Engineer: The target is a bacterial GIY-YIG domain-containing protein: MPYIYILECADGAYYVGSTWDLEKRIWEHNNGLGANFTRKRLPVRLVHSEYSDEVSVAFAREKQVQGWSRAKKKALIEGRWGHLPGLARGSRPAK

The starting nanobody, numbered sequentially, is: EVQLVESGGGLVQAGGSLRLSCVASGISLSDKVLAWYRQPPGNERDWVATIKGEKVLPADSVKGRFTVSRDNAKNTLYLQMNSLEPEDTATYYCWDEDNDIWGQGTLVTVSS

Backbone model:
């Protein structure tokens, strides 16, 4: 699964996953064929993606980002990583 | 209400061992994709290991030292931690990936 991606759900929550085919996977999510989390929060839209040429690296990155606070995920999405020190310390874990 | 409750944290000396438990209520842990994460002081949560079915995938930092198991009869996920080092100091959380439910955490402190 070379793509890691972040979706923004209808309620503003972020979902982090991985896939071989971004377009197909987003379609699956929006048609109720995706994860439980997103199925309850449709529609979703793609807000971030990363490509990795090694499956083990992509998996580890997916797991890393899944653990981040919402603020840290938002900083990644907006490309402001490093400009907001303490984002990870200032938030409770978010879904 | 669905809850995951971690326990078993505490103070342990480097080189020691500790077993954490995560007891679920309101859901069954059978057939779920479950994970352990840890949050060192002042940092984001770091992935520790994932269990899917009978397969356990550990992070490189804990491979060979930490073991994950699931007891469906007790609705409990376990993390066995061996050869602990000070850098393992963190609050440890269990996570139900399928339902995106986190526990409240249990603190593990490893002293040198």
């Amino acid at each position: 699964m070379p793509y890691i991606y972040i979706l923004e759900c209808a309620d503003g929550a972020y979902y982090v996953g991985s896939t071989w085919d971004l377009e197909k996977r987003i379609w699956e999510h929006n048609n109720g064929l995706g994860a439980n989390f997103t199925r309850k929060r449709l529609p979703v839209r793609l807000v971030h993606s990363e490509y990795s040429d090694e499956v083990s690296v992509a998996f580890a990155r997916e797991k890393q980002v899944q653990g981040w606070s919402r603020a840290k995920k938002k900083a990644l999405i907006e490309g402001r990583w490093g400009h907001l020190p303490g984002l990870a310390r200032g938030s409770r874990p978010a879904k | 209400e669905v809850q995951l409750v971690e326990s078993g944290g505490g103070l342990v000396q480097a080189g020691g061992s500790l077993r954490l438990s995560c007891v679920a209520s309101g859901i069954s842990l059978s057939d779920k994709v479950l994970a352990w994460y840890r949050q060192p002081p002042g940092n984001e949560r770091d992935w520790v290991a994932t269990i899917k079915g009978e397969k356990v995938l550990p992070a490189d930092s804990v491979k060979g030292r930490f073991t994950v198991s699931r007891d469906n009869a007790k609705n409990t996920l376990y993390l066995q931690m061996n050869s602990l080092e000070p850098e393992d100091t963190a609050t440890y959380y269990c996570w139900d990936e399928d339902n995106d439910i986190w526990g409240q955490g249990t603190l593990v402190t490893v002293s040198s």

Analyst: Every structure and change in binding described here is a computed prediction, not a measurement.

Engineer: Does Leu57Lys undermine what the starting design already does well?

Analyst: Yes, it is predicted to undermine binding severely. Leu57, in the binder's CDR2, rests against target Phe59, and with lysine no reliable pose emerges. A charged tip probably suits that aromatic surface poorly.

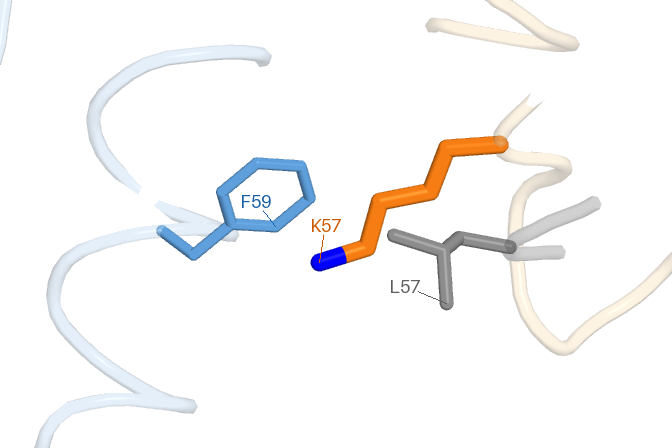
Leu57Lys beside target Phe59, with the old side chain gray, the new one orange and target residues blue. The close-ups each come from a single predicted structure, whose polar contacts are dashed; only those that persist from model to model count as bonds in the text.

Engineer: Is binding gained or reduced with Asp98Glu?

Analyst: Predicted binding is reduced. Asp98, in CDR3, only grazes target Asn36 and Phe37, yet lengthening it leaves the pose uncertain. Such light contacts don't explain the loss.

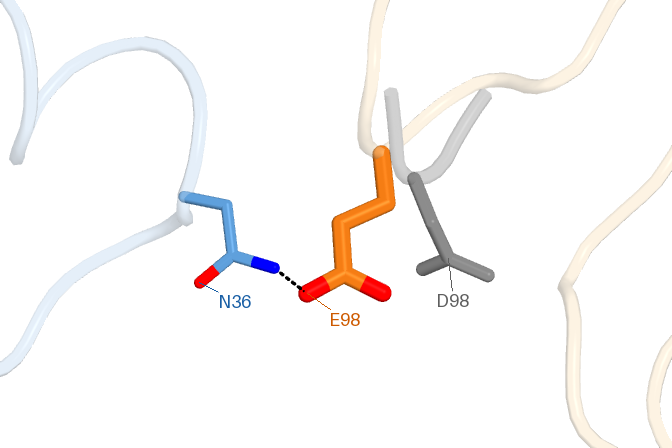
Asp98Glu beside target Asn36.

Engineer: Does Glu97Ala favour or disfavour binding?

Analyst: It strongly disfavours modelled binding. Glu97, in CDR3, forms a salt bridge with target Lys63, though it also lies near the like-charged target Glu62. Alanine gives no dependable pose, suggesting the attraction outweighs the repulsion.

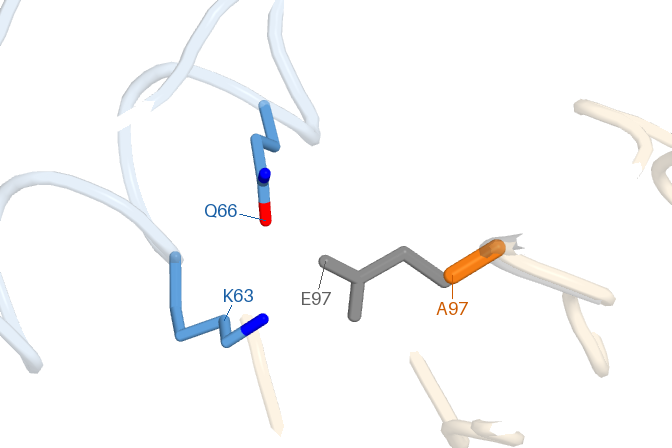
Glu97Ala overlaid on the earlier pose, with target Lys63 and Gln66.

Engineer: Is Glu97Leu an upgrade?

Analyst: No, it's a large predicted downgrade, again without a settled pose. Leucine offers bulk but cannot pair with target Lys63, so the carboxylate is probably what matters.

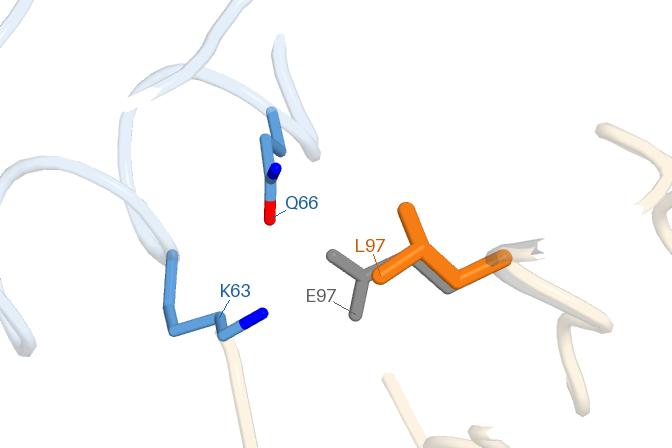
Glu97Leu overlaid on the earlier pose, with target Lys63 and Gln66.

Engineer: Does Asp98Ser damage the interface?

Analyst: Yes, binding is expected to suffer badly, and the binder cannot be placed reliably. With both a longer acid and a small polar residue faring worse, aspartate may help shape the loop.

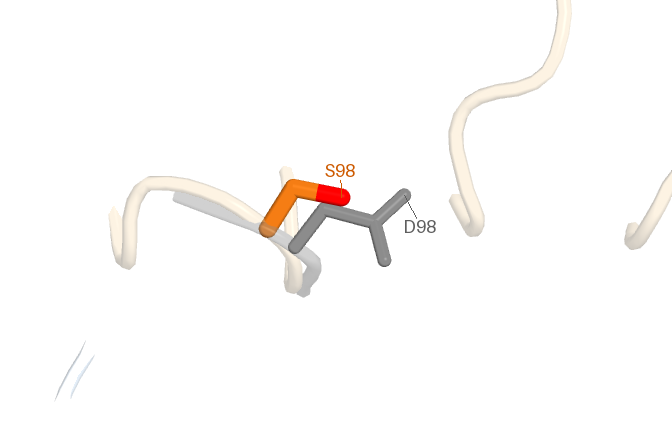
Asp98Ser overlaid on the earlier pose, with no target residue close enough to draw.

Engineer: Does Asp100Asn undermine what already works?

Analyst: No, it is predicted to build on it. This CDR3 position lies against target Phe37 before and after, and a neutral amide plausibly suits the ring better than a charge. Nearby, binder Asp98 gains packing against target Ala35 and hydrogen bonds to the backbone of target Asn36. This becomes the best design so far.

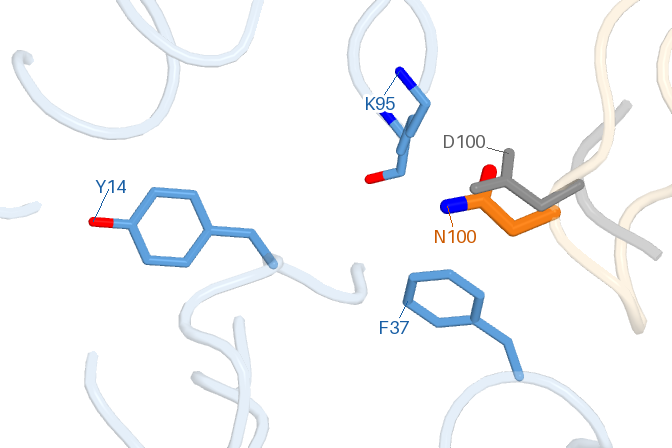
Asp100Asn with target Tyr14, Phe37 and Lys95.

Engineer: Is binding gained or lost with Leu29Ile?

Analyst: Gained, in the prediction, so it is kept alongside Asn100. Neither side chain at this CDR1 position steadily touches the target, and binder Asp98 even loses a hydrogen bond to target Asn36. The contacts don't explain the gain.

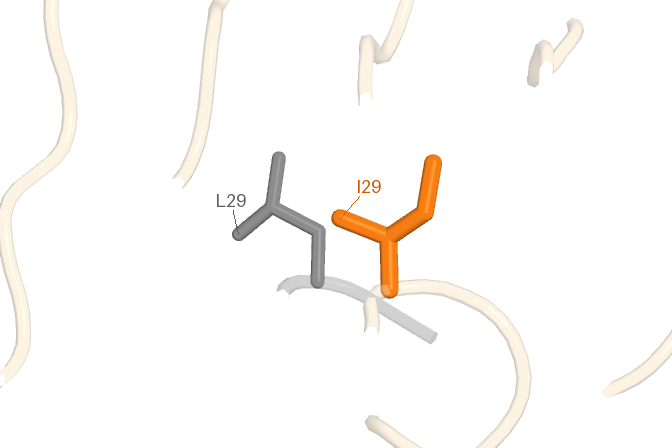
Leu29Ile, with no target residue close enough to draw.

Engineer: Does Asp98Glu + Asn100Asp favour or disfavour binding?

Analyst: The pair heavily disfavours predicted binding. In the best design so far, Asp98 hydrogen-bonds to the backbone of target Asn36 and Phe37, while Asn100 leans on that phenylalanine. The variant has no trustworthy pose, and either change could contribute, since each was the poorer option earlier.

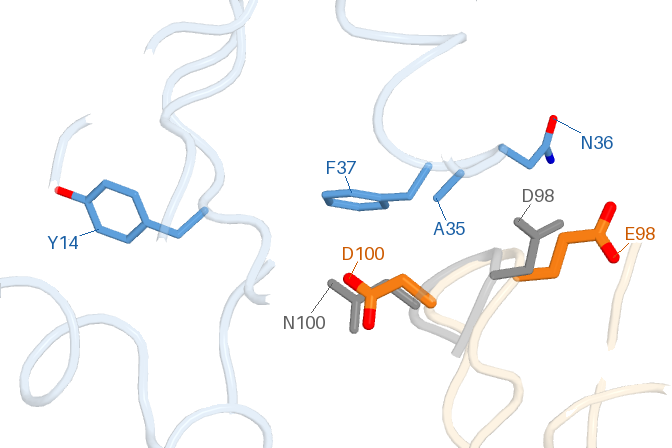
Asp98Glu + Asn100Asp overlaid on the earlier pose, with target Tyr14, Ala35, Asn36 and Phe37.

Engineer: Is Asp98Leu an upgrade over the best design so far?

Analyst: No, it's a steep computed downgrade, with no clear pose. Leucine is close to aspartate in shape, but its side chain cannot hydrogen-bond to the backbone of target Asn36, so shape alone seems insufficient.

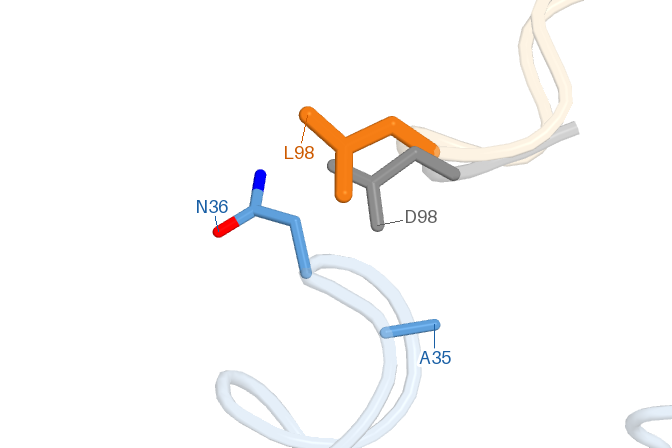
Asp98Leu overlaid on the earlier pose, with target Ala35 and Asn36.

Engineer: Does Leu57Trp damage the interface?

Analyst: No, binding is expected to hold about level. Tryptophan covers target Phe59 as leucine does, suggesting that this spot accepts hydrophobic side chains without rewarding extra size. Leu57 stays.

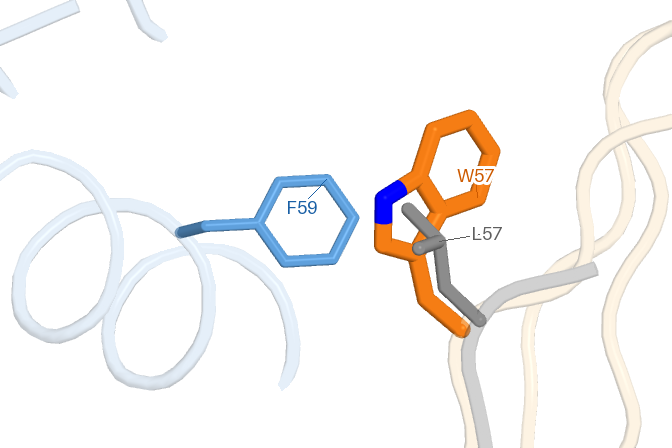
Leu57Trp beside target Phe59.

Engineer: Does Asp98His undermine the best design so far?

Analyst: Yes, severely, in the prediction, and the pose becomes doubtful. Histidine can hydrogen-bond, but its ring probably cannot reproduce aspartate's compact fit against target Asn36.

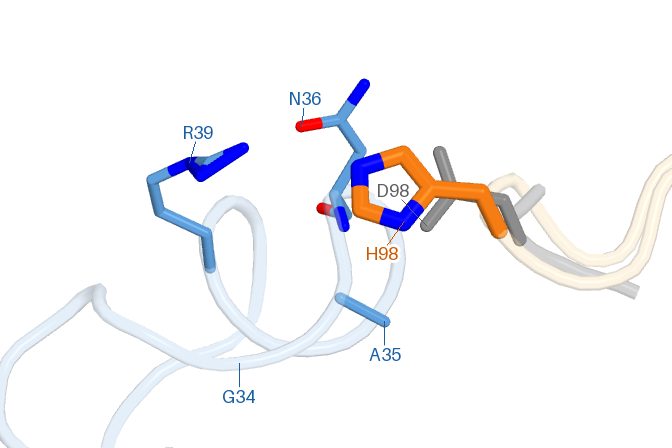
Asp98His with target Gly34, Ala35, Asn36 and Arg39.

Engineer: With Asn100 and Ile29 in place, is binding gained or reduced by Asp98Glu alone?

Analyst: Predicted binding is greatly reduced. Glutamate still touches and hydrogen-bonds to target Asn36, and keeps the backbone pairing with target Phe37, but the bonds to the Asn36 backbone disappear. The charge is unchanged, so the extra length is the likely problem.

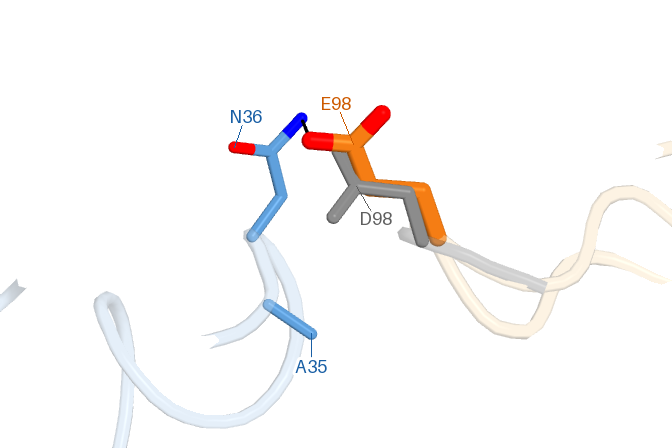
Asp98Glu with target Ala35 and Asn36.

Engineer: Does Leu57Gly + Asn99Ser favour or disfavour binding?

Analyst: It sharply disfavours modelled binding, leaving no convincing pose. Glycine removes the side chain covering target Phe59, while serine shortens a CDR3 residue that touches and hydrogen-bonds to target Asn36. Their effects cannot be separated here.

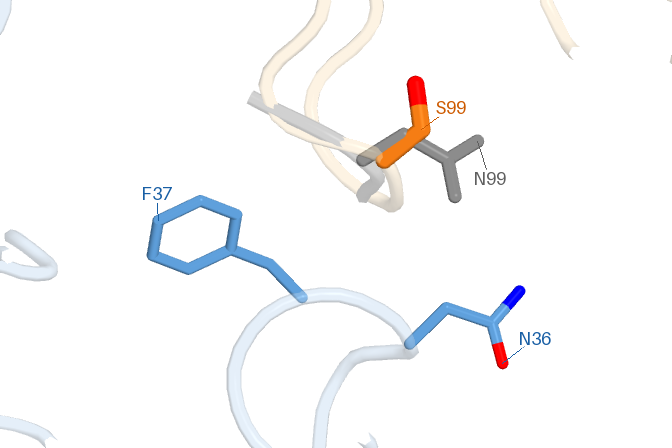
Asn99Ser with target Asn36 and Phe37.

Engineer: Is Val33Glu + Asn100Val an upgrade?

Analyst: Yes, it's a predicted upgrade, and both changes carry forward. In CDR1, Val33 has no steady contact, whereas Glu33 forms a salt bridge with target Lys63. Val100 keeps the contact with target Phe37 and adds target Tyr15, aromatic partners that should suit a nonpolar side chain.

Binder Glu97 gives up target Lys63, escapes target Glu62 and hydrogen-bonds to target Tyr15 instead. Binder Trp47 also gains packing against target Ala60, and binder Thr50 against target Phe59. Neither change can be credited alone.

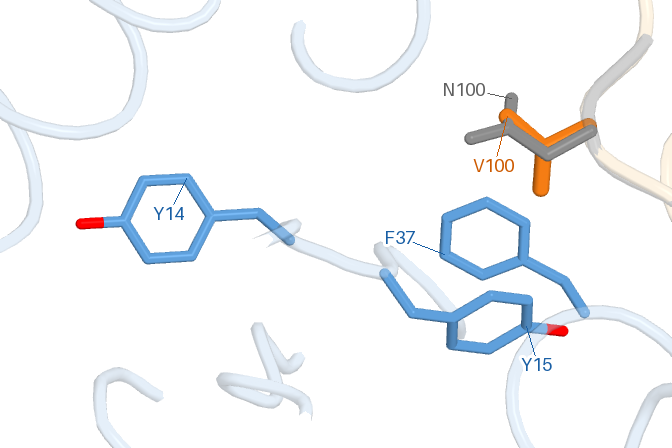
Asn100Val with target Tyr14, Tyr15 and Phe37.

Engineer: Does Asp98Gly damage the interface?

Analyst: Yes, binding is expected to suffer. Glycine retains the backbone pairing with target Asn36 and Phe37 but loses aspartate's packing and side-chain hydrogen bond at Asn36. Binder Trp47 also loses touch with target Ala60. Backbone pairing alone apparently falls short.

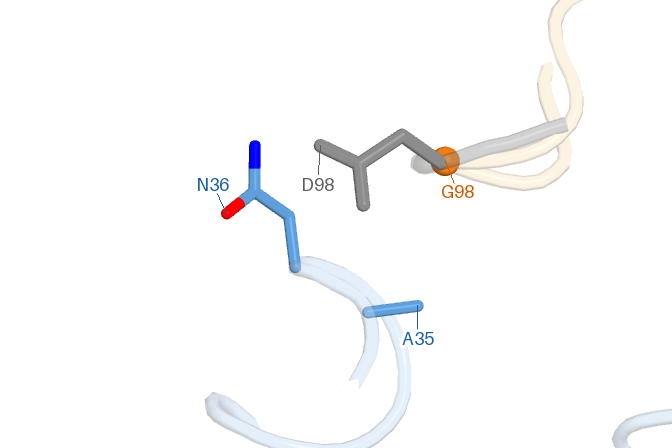
Asp98Gly with target Ala35 and Asn36.

Engineer: Does Thr50Arg undermine the best design so far?

Analyst: Yes, it is predicted to weaken binding. Both residues at this CDR2 position meet target Phe59, but with arginine, binder Trp47 no longer reaches target Ala60. A long, positive side chain may fit poorly so near target Lys63.

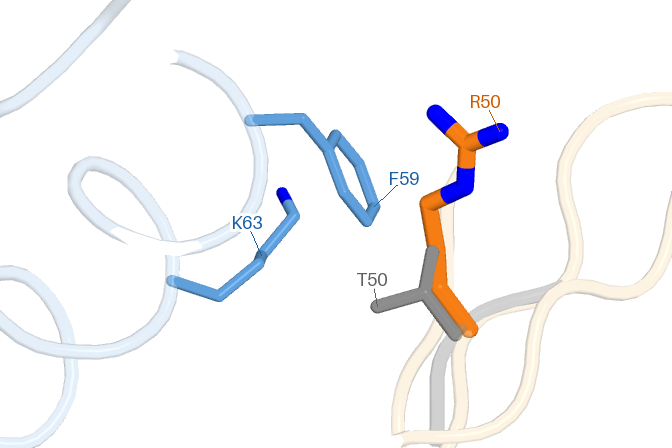
Thr50Arg with target Phe59 and Lys63.

Engineer: Which design comes out best overall?

Analyst: The one carrying Leu29Ile + Val33Glu + Asp100Val relative to the start. It is predicted to bind far better, with a confidently modelled interface.

Its sequence is: EVQLVESGGGLVQAGGSLRLSCVASGISISDKELAWYRQPPGNERDWVATIKGEKVLPADSVKGRFTVSRDNAKNTLYLQMNSLEPEDTATYYCWDEDNVIWGQGTLVTVSS

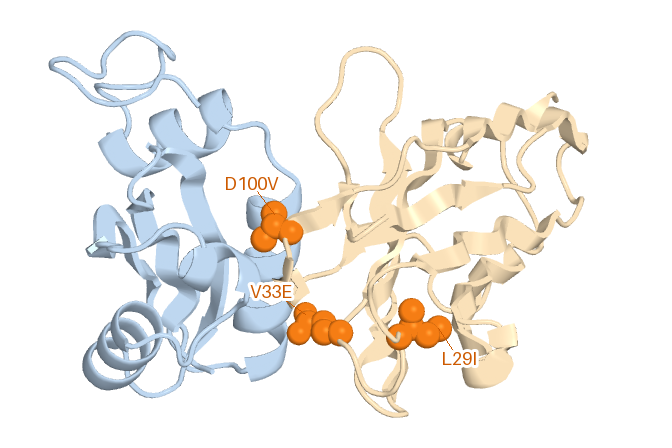
The whole final complex, with the target pale blue, the binder pale orange and side chains that differ from the start as orange spheres.

Engineer: What does this target want from a binder?

Analyst: The predictions favour a precisely fitted CDR3: aspartate at 98 against the backbone of target Asn36 and Phe37, Asn99 bonding to Asn36, and a neutral residue at 100, valine in the best design, against target Tyr15 and Phe37. They favour an acidic partner for target Lys63, here Glu33, with Glu97 bonding to target Tyr15. Around target Phe59, they favour uncharged packing from Trp47, Thr50 and a hydrophobic residue at 57. Ile29 helps for reasons the contacts don't reveal.

The binder's framework also carries the modelled interface, although no variant probes these residues. Tyr37 bonds to the backbone of target Lys63, Glu44 bonds to target Ser69, and Arg45 and Trp102 lie against target Gly67. In CDR3, Trp95 rests on target Gln66.

The predictions argue against positive side chains at 50 or 57, aspartate at 100, nonpolar replacements for Glu97, and every substitute tried for Asp98, even glutamate.